Interviewer: How does a binder grip a helical surface rich in alanine and leucine while accommodating the aspartates around it? That is the problem posed by our target, a DUF3231 family protein from Bacillus.

The target sequence is: MLHYGEVFDIWSYLLAAQGAIASHQVFMNHTGDEDLKKFLESLIENDINSEIEELKTLLKVNGVALPPAPPERPVASIEDIPPGARINDAEIAAAVATGLAAGLVTCSQVMG

The starting minibinder is: LFERLLKQMLELAKIALRFPSPEMYNIVKSVYELAFESDEDYFDEDFDEEEMEEEFREVLKEFEEALANQ

Modelled complex:
Amino acid sequence: MLHYGEVFDIWSYLLAAQGAIASHQVFMNHTGDEDLKKFLESLIENDINSEIEELKTLLKVNGVALPPAPPERPVASIEDIPPGARINDAEIAAAVATGLAAGLVTCSQVMG
Amino acid sequence: LFERLLKQMLELAKIALRFPSPEMYNIVKSVYELAFESDEDYFDEDFDEEEMEEEFREVLKEFEEALANQ
Repeated sequence: MLHYGEVFDIWSYLLAAQGAIASHQVFMNHTGDEDLKKFLESLIENDINSEIEELKTLLKVNGVALPPAPPERPVASIEDIPPGARINDAEIAAAVATGLAAGLVTCSQVMG
Repeated sequence: LFERLLKQMLELAKIALRFPSPEMYNIVKSVYELAFESDEDYFDEDFDEEEMEEEFREVLKEFEEALANQ
């Protein structure tokens, strides 16, 4: 029942969502703020993972191959990250907000 | 989904007030404009749109004040 344009949009979203998990895991390793860390954990575990499973099922039912997923990022303490490779909380917040904003724009285009 | 992402954006913006940046402010402002200043109705009838809009305005004001003091 899906149009080819709808299939491409779903496939592209799934690709991006899987990449977002890896990037947010890196952000969780960098953040010094407990509220930001809990927000990122909740976003991955409660929202992104659930959407990924629903979209995988939808693509499989329509006979569409799944996009590739990047490997998970291991947990690391910030003490093991060289200072020059670190990202601060303000940079993390902006990067995550950009992803949320992109999702909102996508939803507005489908709805509108 | 739109309503959920908007709630998540608001929650993130409130956390980010502890480390405000112009980049974050611009993103939150753009989302506010998308959600509340367009002619489109993105919200279900049981969603409290007016409360959400007020919370965004308050957060944007707090960002403006925090950045002005830098």

Designer: It lays nonpolar side chains from its first two helices across that surface and meets the acidic edges with arginines. The structures and effects on binding we discuss are a model's informed guesses, not measurements. Every substitution is in the binder, and each mutant is built on and compared with the best design so far, the reference.

Interviewer: Does I15V/Y42K strengthen or weaken the complex?

Designer: Neither, by prediction, so the reference stays. In helix 1, the shorter V15 keeps target D35 and L36 but loses F39. In a loop, K42 only grazes target S108 and M111, where tyrosine rests. These losses appear tolerable.

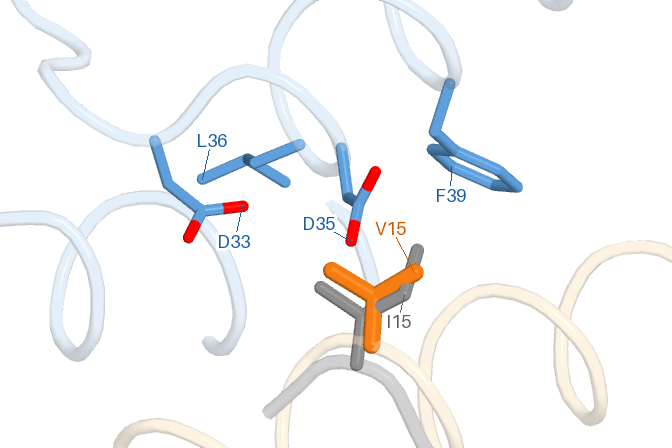
I15V beside target D35, L36 and F39, with the old side chain gray, the new one orange and target residues blue. Dashes in these pictures mark polar contacts in a single prediction; the text follows the consensus of the predictions, so the two can differ.

Interviewer: E11K/L12I/R18N/V31A: good idea or bad idea for binding?

Designer: Neither, really. Predicted binding holds steady. K11 still meets target F39 despite the charge reversal, but I12 loses target V96 and A97, N18 gives up salt bridges to target D33 and D35, and the small A31 scarcely reaches target L104. A new bridge from binder R4 to target E54 replaces one to E51. The contacts don't explain this tolerance.

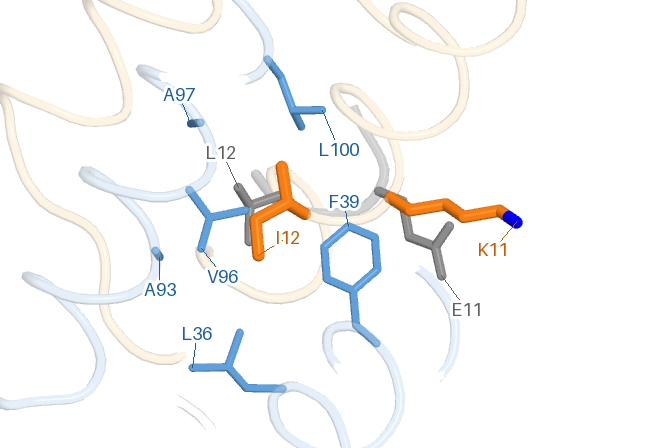
L12I and E11K with target F39, A93, V96 and A97.

Interviewer: In which direction does Q8L/S21T/M24V/E33R push binding?

Designer: Upward in the model, and this mutant becomes the reference. In helix 1, L8 trades glutamine's hydrogen bond to target D47 for packing against L43 and D47, keeping F39 and L100. Leucine plausibly suits that mostly oily patch, though the credit can't be isolated. V24 shifts from target A93 and A97 to A93 and A94, while T21 stays marginal and R33 has no lasting contact.

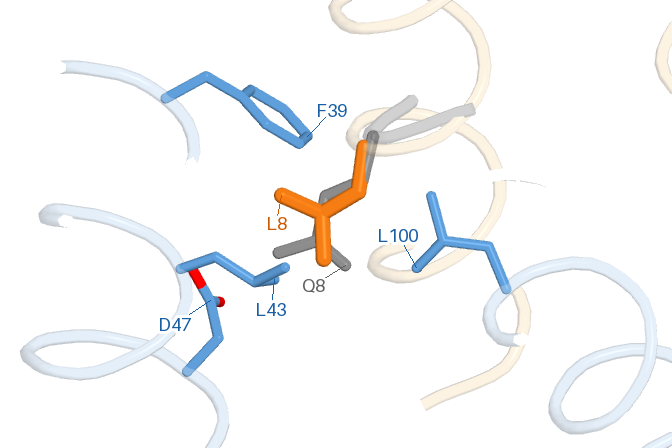
Q8L among target F39, L43, D47 and L100.

Interviewer: Does R18K/F63H strengthen or weaken the complex?

Designer: It is predicted to do neither. Lysine keeps the positive charge and the bridges to target D33 and D35. Position 63, in helix 3, engages the target with neither side chain.

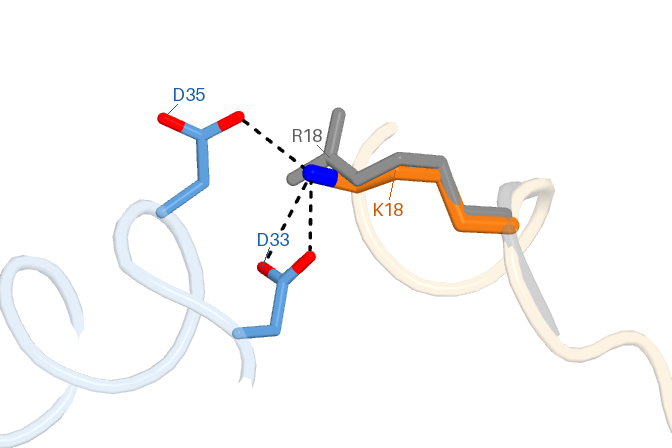
R18K beside target D33 and D35.

Interviewer: Is F2L/L12N/R18F/I27A a good or bad idea?

Designer: A bad one; predicted binding drops sharply. The model can't place this mutant reliably, so its contacts are unknown. In the reference, L12 lies among target F39, V96, A97 and L100, probably a poor home for a polar amide. F18 cannot form salt bridges, and L2 and A27 offer less nonpolar surface. Any of these could contribute.

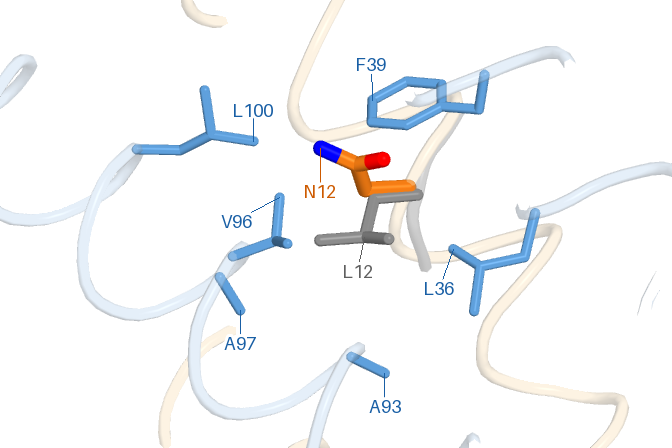
L12N laid onto the reference pose, near target F39, V96, A97 and L100.

Interviewer: Which way does L12I/A16Y push binding?

Designer: Far downward, as modelled. Where A16 just brushes target A93, tyrosine reaches L36 and hydrogen-bonds to the A93 backbone. Meanwhile I12 retains only target F39, and binder R4 switches its bridge from target D47 to E54. Since an earlier mutant tolerates L12I, I suspect the bulky ring displaces helix 1, although the reference has also changed.

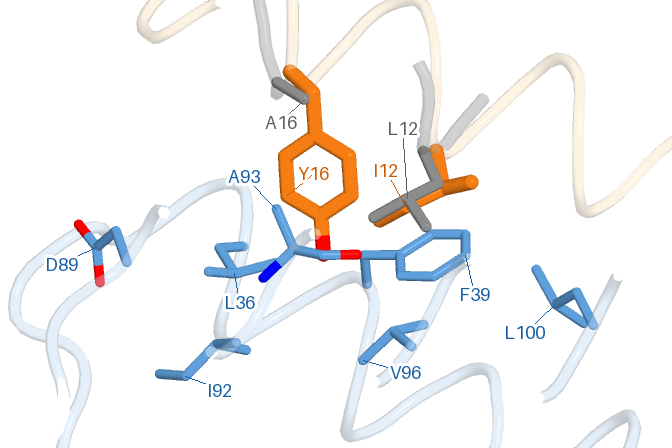
L12I and A16Y with target L36, F39, A93, V96 and L100.

Interviewer: Does F2Y/F19E tighten or loosen the complex?

Designer: It is expected to loosen it. Y2 keeps target L104 and C107 but loses M111. The loop residue F19 covers target D33, L36, D89, A90 and A93, whereas glutamate hardly engages. An acid among aspartates may be unwelcome, but so may the added hydroxyl at position 2.

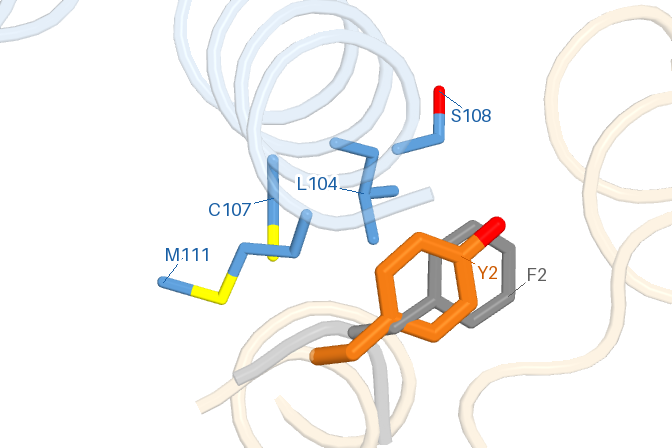
F2Y near target L104, C107, S108 and M111.

Interviewer: A16L/L34A: good idea or bad?

Designer: Bad; computed binding falls. L16 settles against target A93, but A34, in helix 2, abandons target L104, V105 and S108. Uncovering that largely nonpolar patch could be the cost, as could extra bulk at 16.

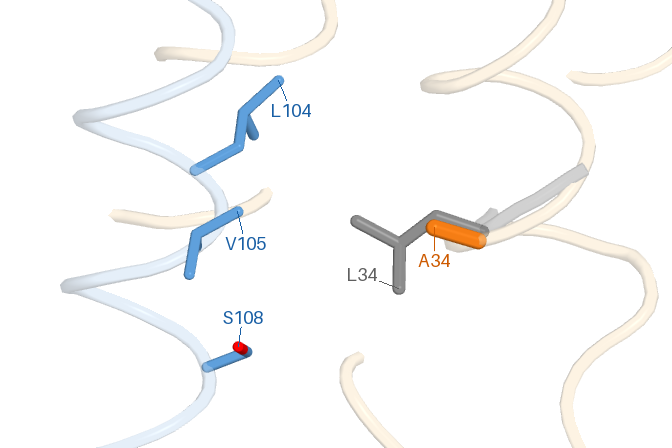
L34A opposite target L104, V105 and S108.

Interviewer: Where does L8I/I27T/V31M/L34A send binding?

Designer: Downward, the prediction says. I8 keeps leucine's partners, but helix 2 loses contact along its length: T27 with target T98, M31 with target A101, and A34 with nearly its whole patch. Both mutants carrying L34A fare worse, which implicates it without isolating it.

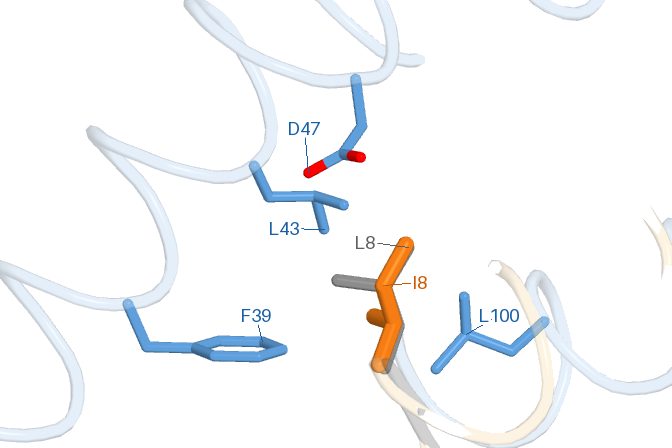
L8I among target F39, L43, D47 and L100.

Interviewer: Does L1S/E53K strengthen or weaken the complex?

Designer: It strengthens it greatly in the model, giving a new reference. The terminal L1 lies against target E51 and C107, while serine merely skims C107. Position 53, in helix 3, has no persistent target contact before or after. The contacts don't explain the gain. A polar terminus might suit that edge, or a less negative binder might suit the acidic site.

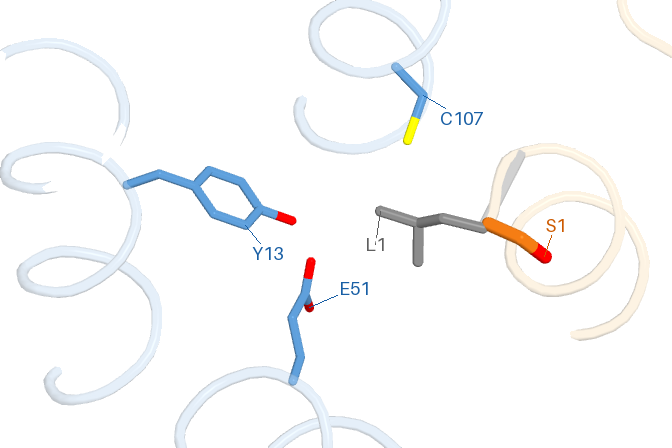
L1S with target Y13, E51 and C107.

Interviewer: Is R18K/E49K good or bad for binding?

Designer: Neither; modelled affinity holds. K18 preserves the bridges to target D33 and D35, and position 49 stays off the interface. Adding positive charge to helix 3 is apparently no general recipe.

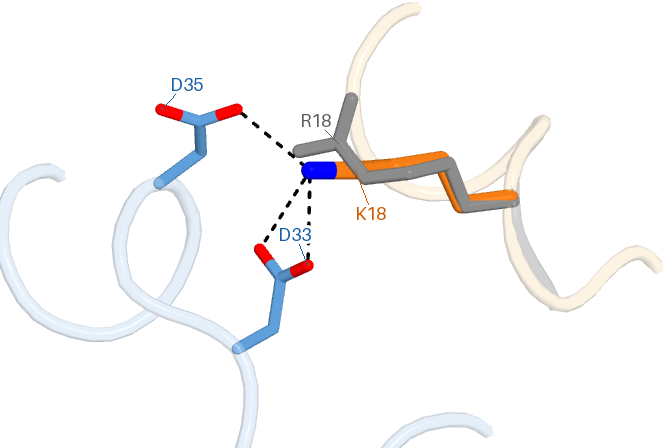
R18K next to target D33 and D35.

Interviewer: In which direction does E45D/K61R push binding?

Designer: Nowhere; the prediction stays put. Both substitutions conserve charge, and neither loop position 45 nor position 61 in helix 3 holds on to the target, before or after.

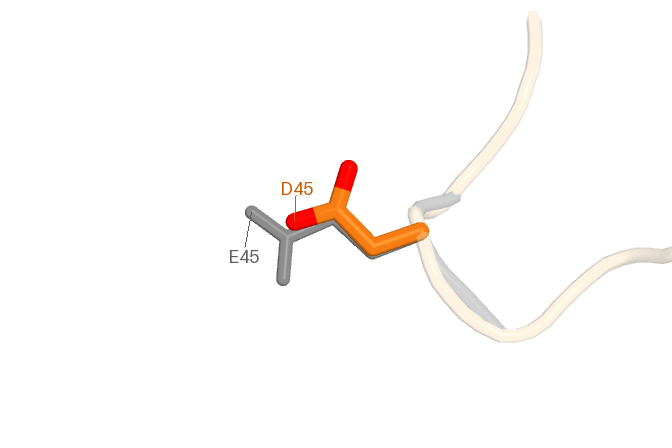
E45D, with no target residue close enough to draw.

Interviewer: Does R18K/E45D make the complex stronger or weaker?

Designer: Neither, as computed. D45 remains away from the target, and K18 again pairs with target D33 and D35. Arginine's extra packing against D35 seems dispensable.

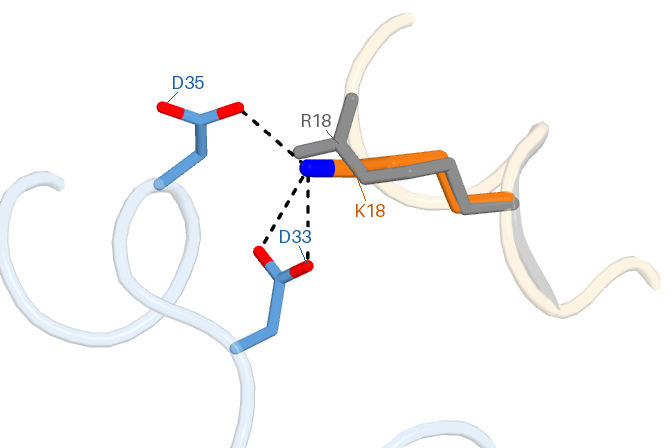
R18K facing target D33 and D35.

Interviewer: F2A/I27H: good idea or bad idea?

Designer: Neither, with expected binding about level. A2 surrenders most of the ring's contact with target L104, C107, S108 and M111, and binder L6, L34 and Y42 lose contacts there too. H27 keeps target A97 and T98 and adds a hydrogen bond to T98. That may compensate, or the ring may matter less than it appears to.

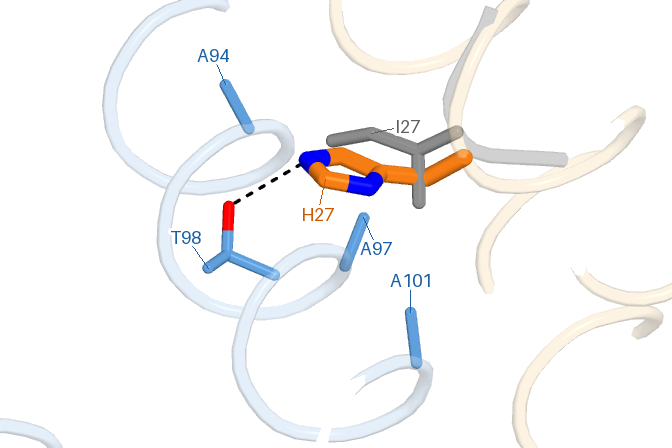
I27H beside target A94, A97, T98 and A101.

Interviewer: Which way does R18K/F19E/D44S/E54R move binding?

Designer: Nowhere much, by prediction. K18 keeps its bridges, positions 44 and 54 stay clear of the target, and E19 again loses the ring's broad contact, only grazing target D89 and A90. So F19E can be tolerated, at least on this reference and with acids removed elsewhere.

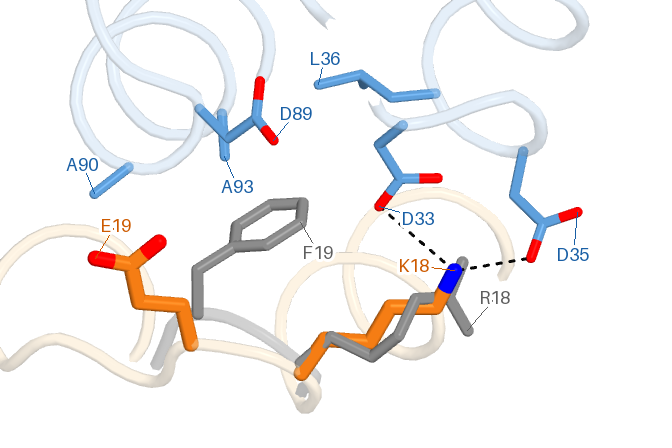
F19E and R18K with target D33, D35, L36, D89 and A90.

Interviewer: Does R4K/L5I/L8F/R18A strengthen or weaken the complex?

Designer: It weakens it severely in the model, which finds no dependable arrangement. Judging from the reference, F8 might crowd leucine's place by target L43 and L100, and the beta-branched I5 might fit poorly against target G103 and L104. A18 cannot form salt bridges, while K4 at least keeps the charge that pairs with target D47. The blame can't be divided.

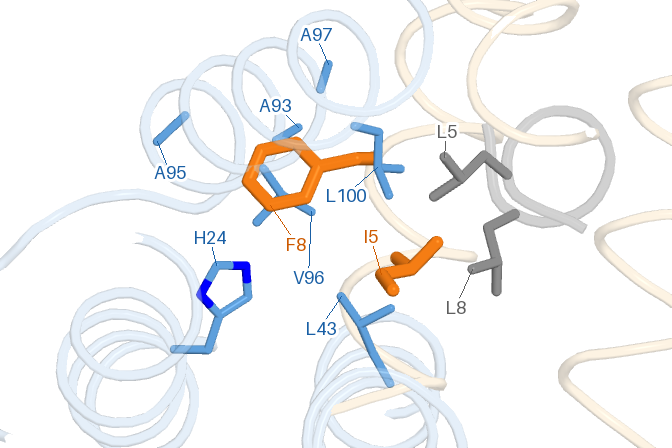
L8F and L5I laid onto the reference pose, with target L43, V96, A97 and L100.

Interviewer: Which design comes out best overall?

Designer: The one carrying Q8L/S21T/M24V/E33R and L1S/E53K, predicted to bind far better than the start, with a confidently modelled interface.

Its sequence is: SFERLLKLMLELAKIALRFPTPEVYNIVKSVYRLAFESDEDYFDEDFDEEEMKEEFREVLKEFEEALANQ

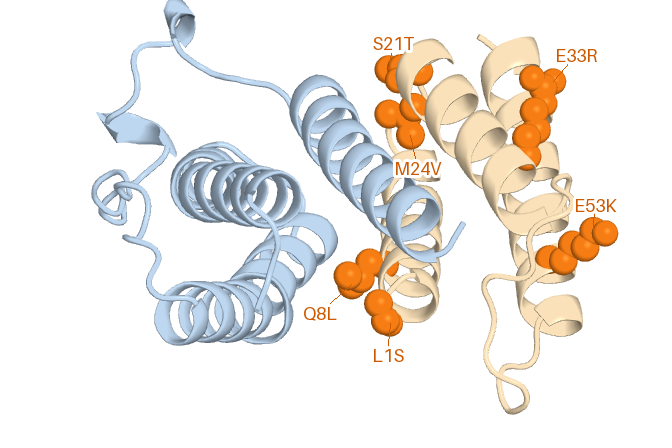
The final complex, with the target pale blue, the binder pale orange and side chains that differ from the start as orange spheres.

Interviewer: So what does this target want from a binder?

Designer: The predictions favor a continuous nonpolar face. Binder L5, L8, M9, L12 and I15 in helix 1 cover the stretch around target F39, L43, L100 and L104. In helix 2, V24, I27, V31 and L34 follow the target from A93 to S108, and leucine at 34 looks worth keeping. Binder F2, F19 and Y42 add aromatic cover at the ends, though each is replaced in some mutant without a net predicted cost.

At the acidic edges, binder R4 pairs with target D47, and either arginine or lysine at 18 pairs with target D33 and D35, although one mutant manages without the bridges at 18. Serine at binder position 1 and lysine at 53 are favored as a pair.

The predictions disfavor combinations that put bulk at binder position 16, an aromatic ring at 8, a polar residue at 12 or alanine at 34, and also F2Y together with F19E. Those warnings all come from grouped substitutions, but overall they favor medium-sized aliphatic side chains in the middle, with positive charge at the rim.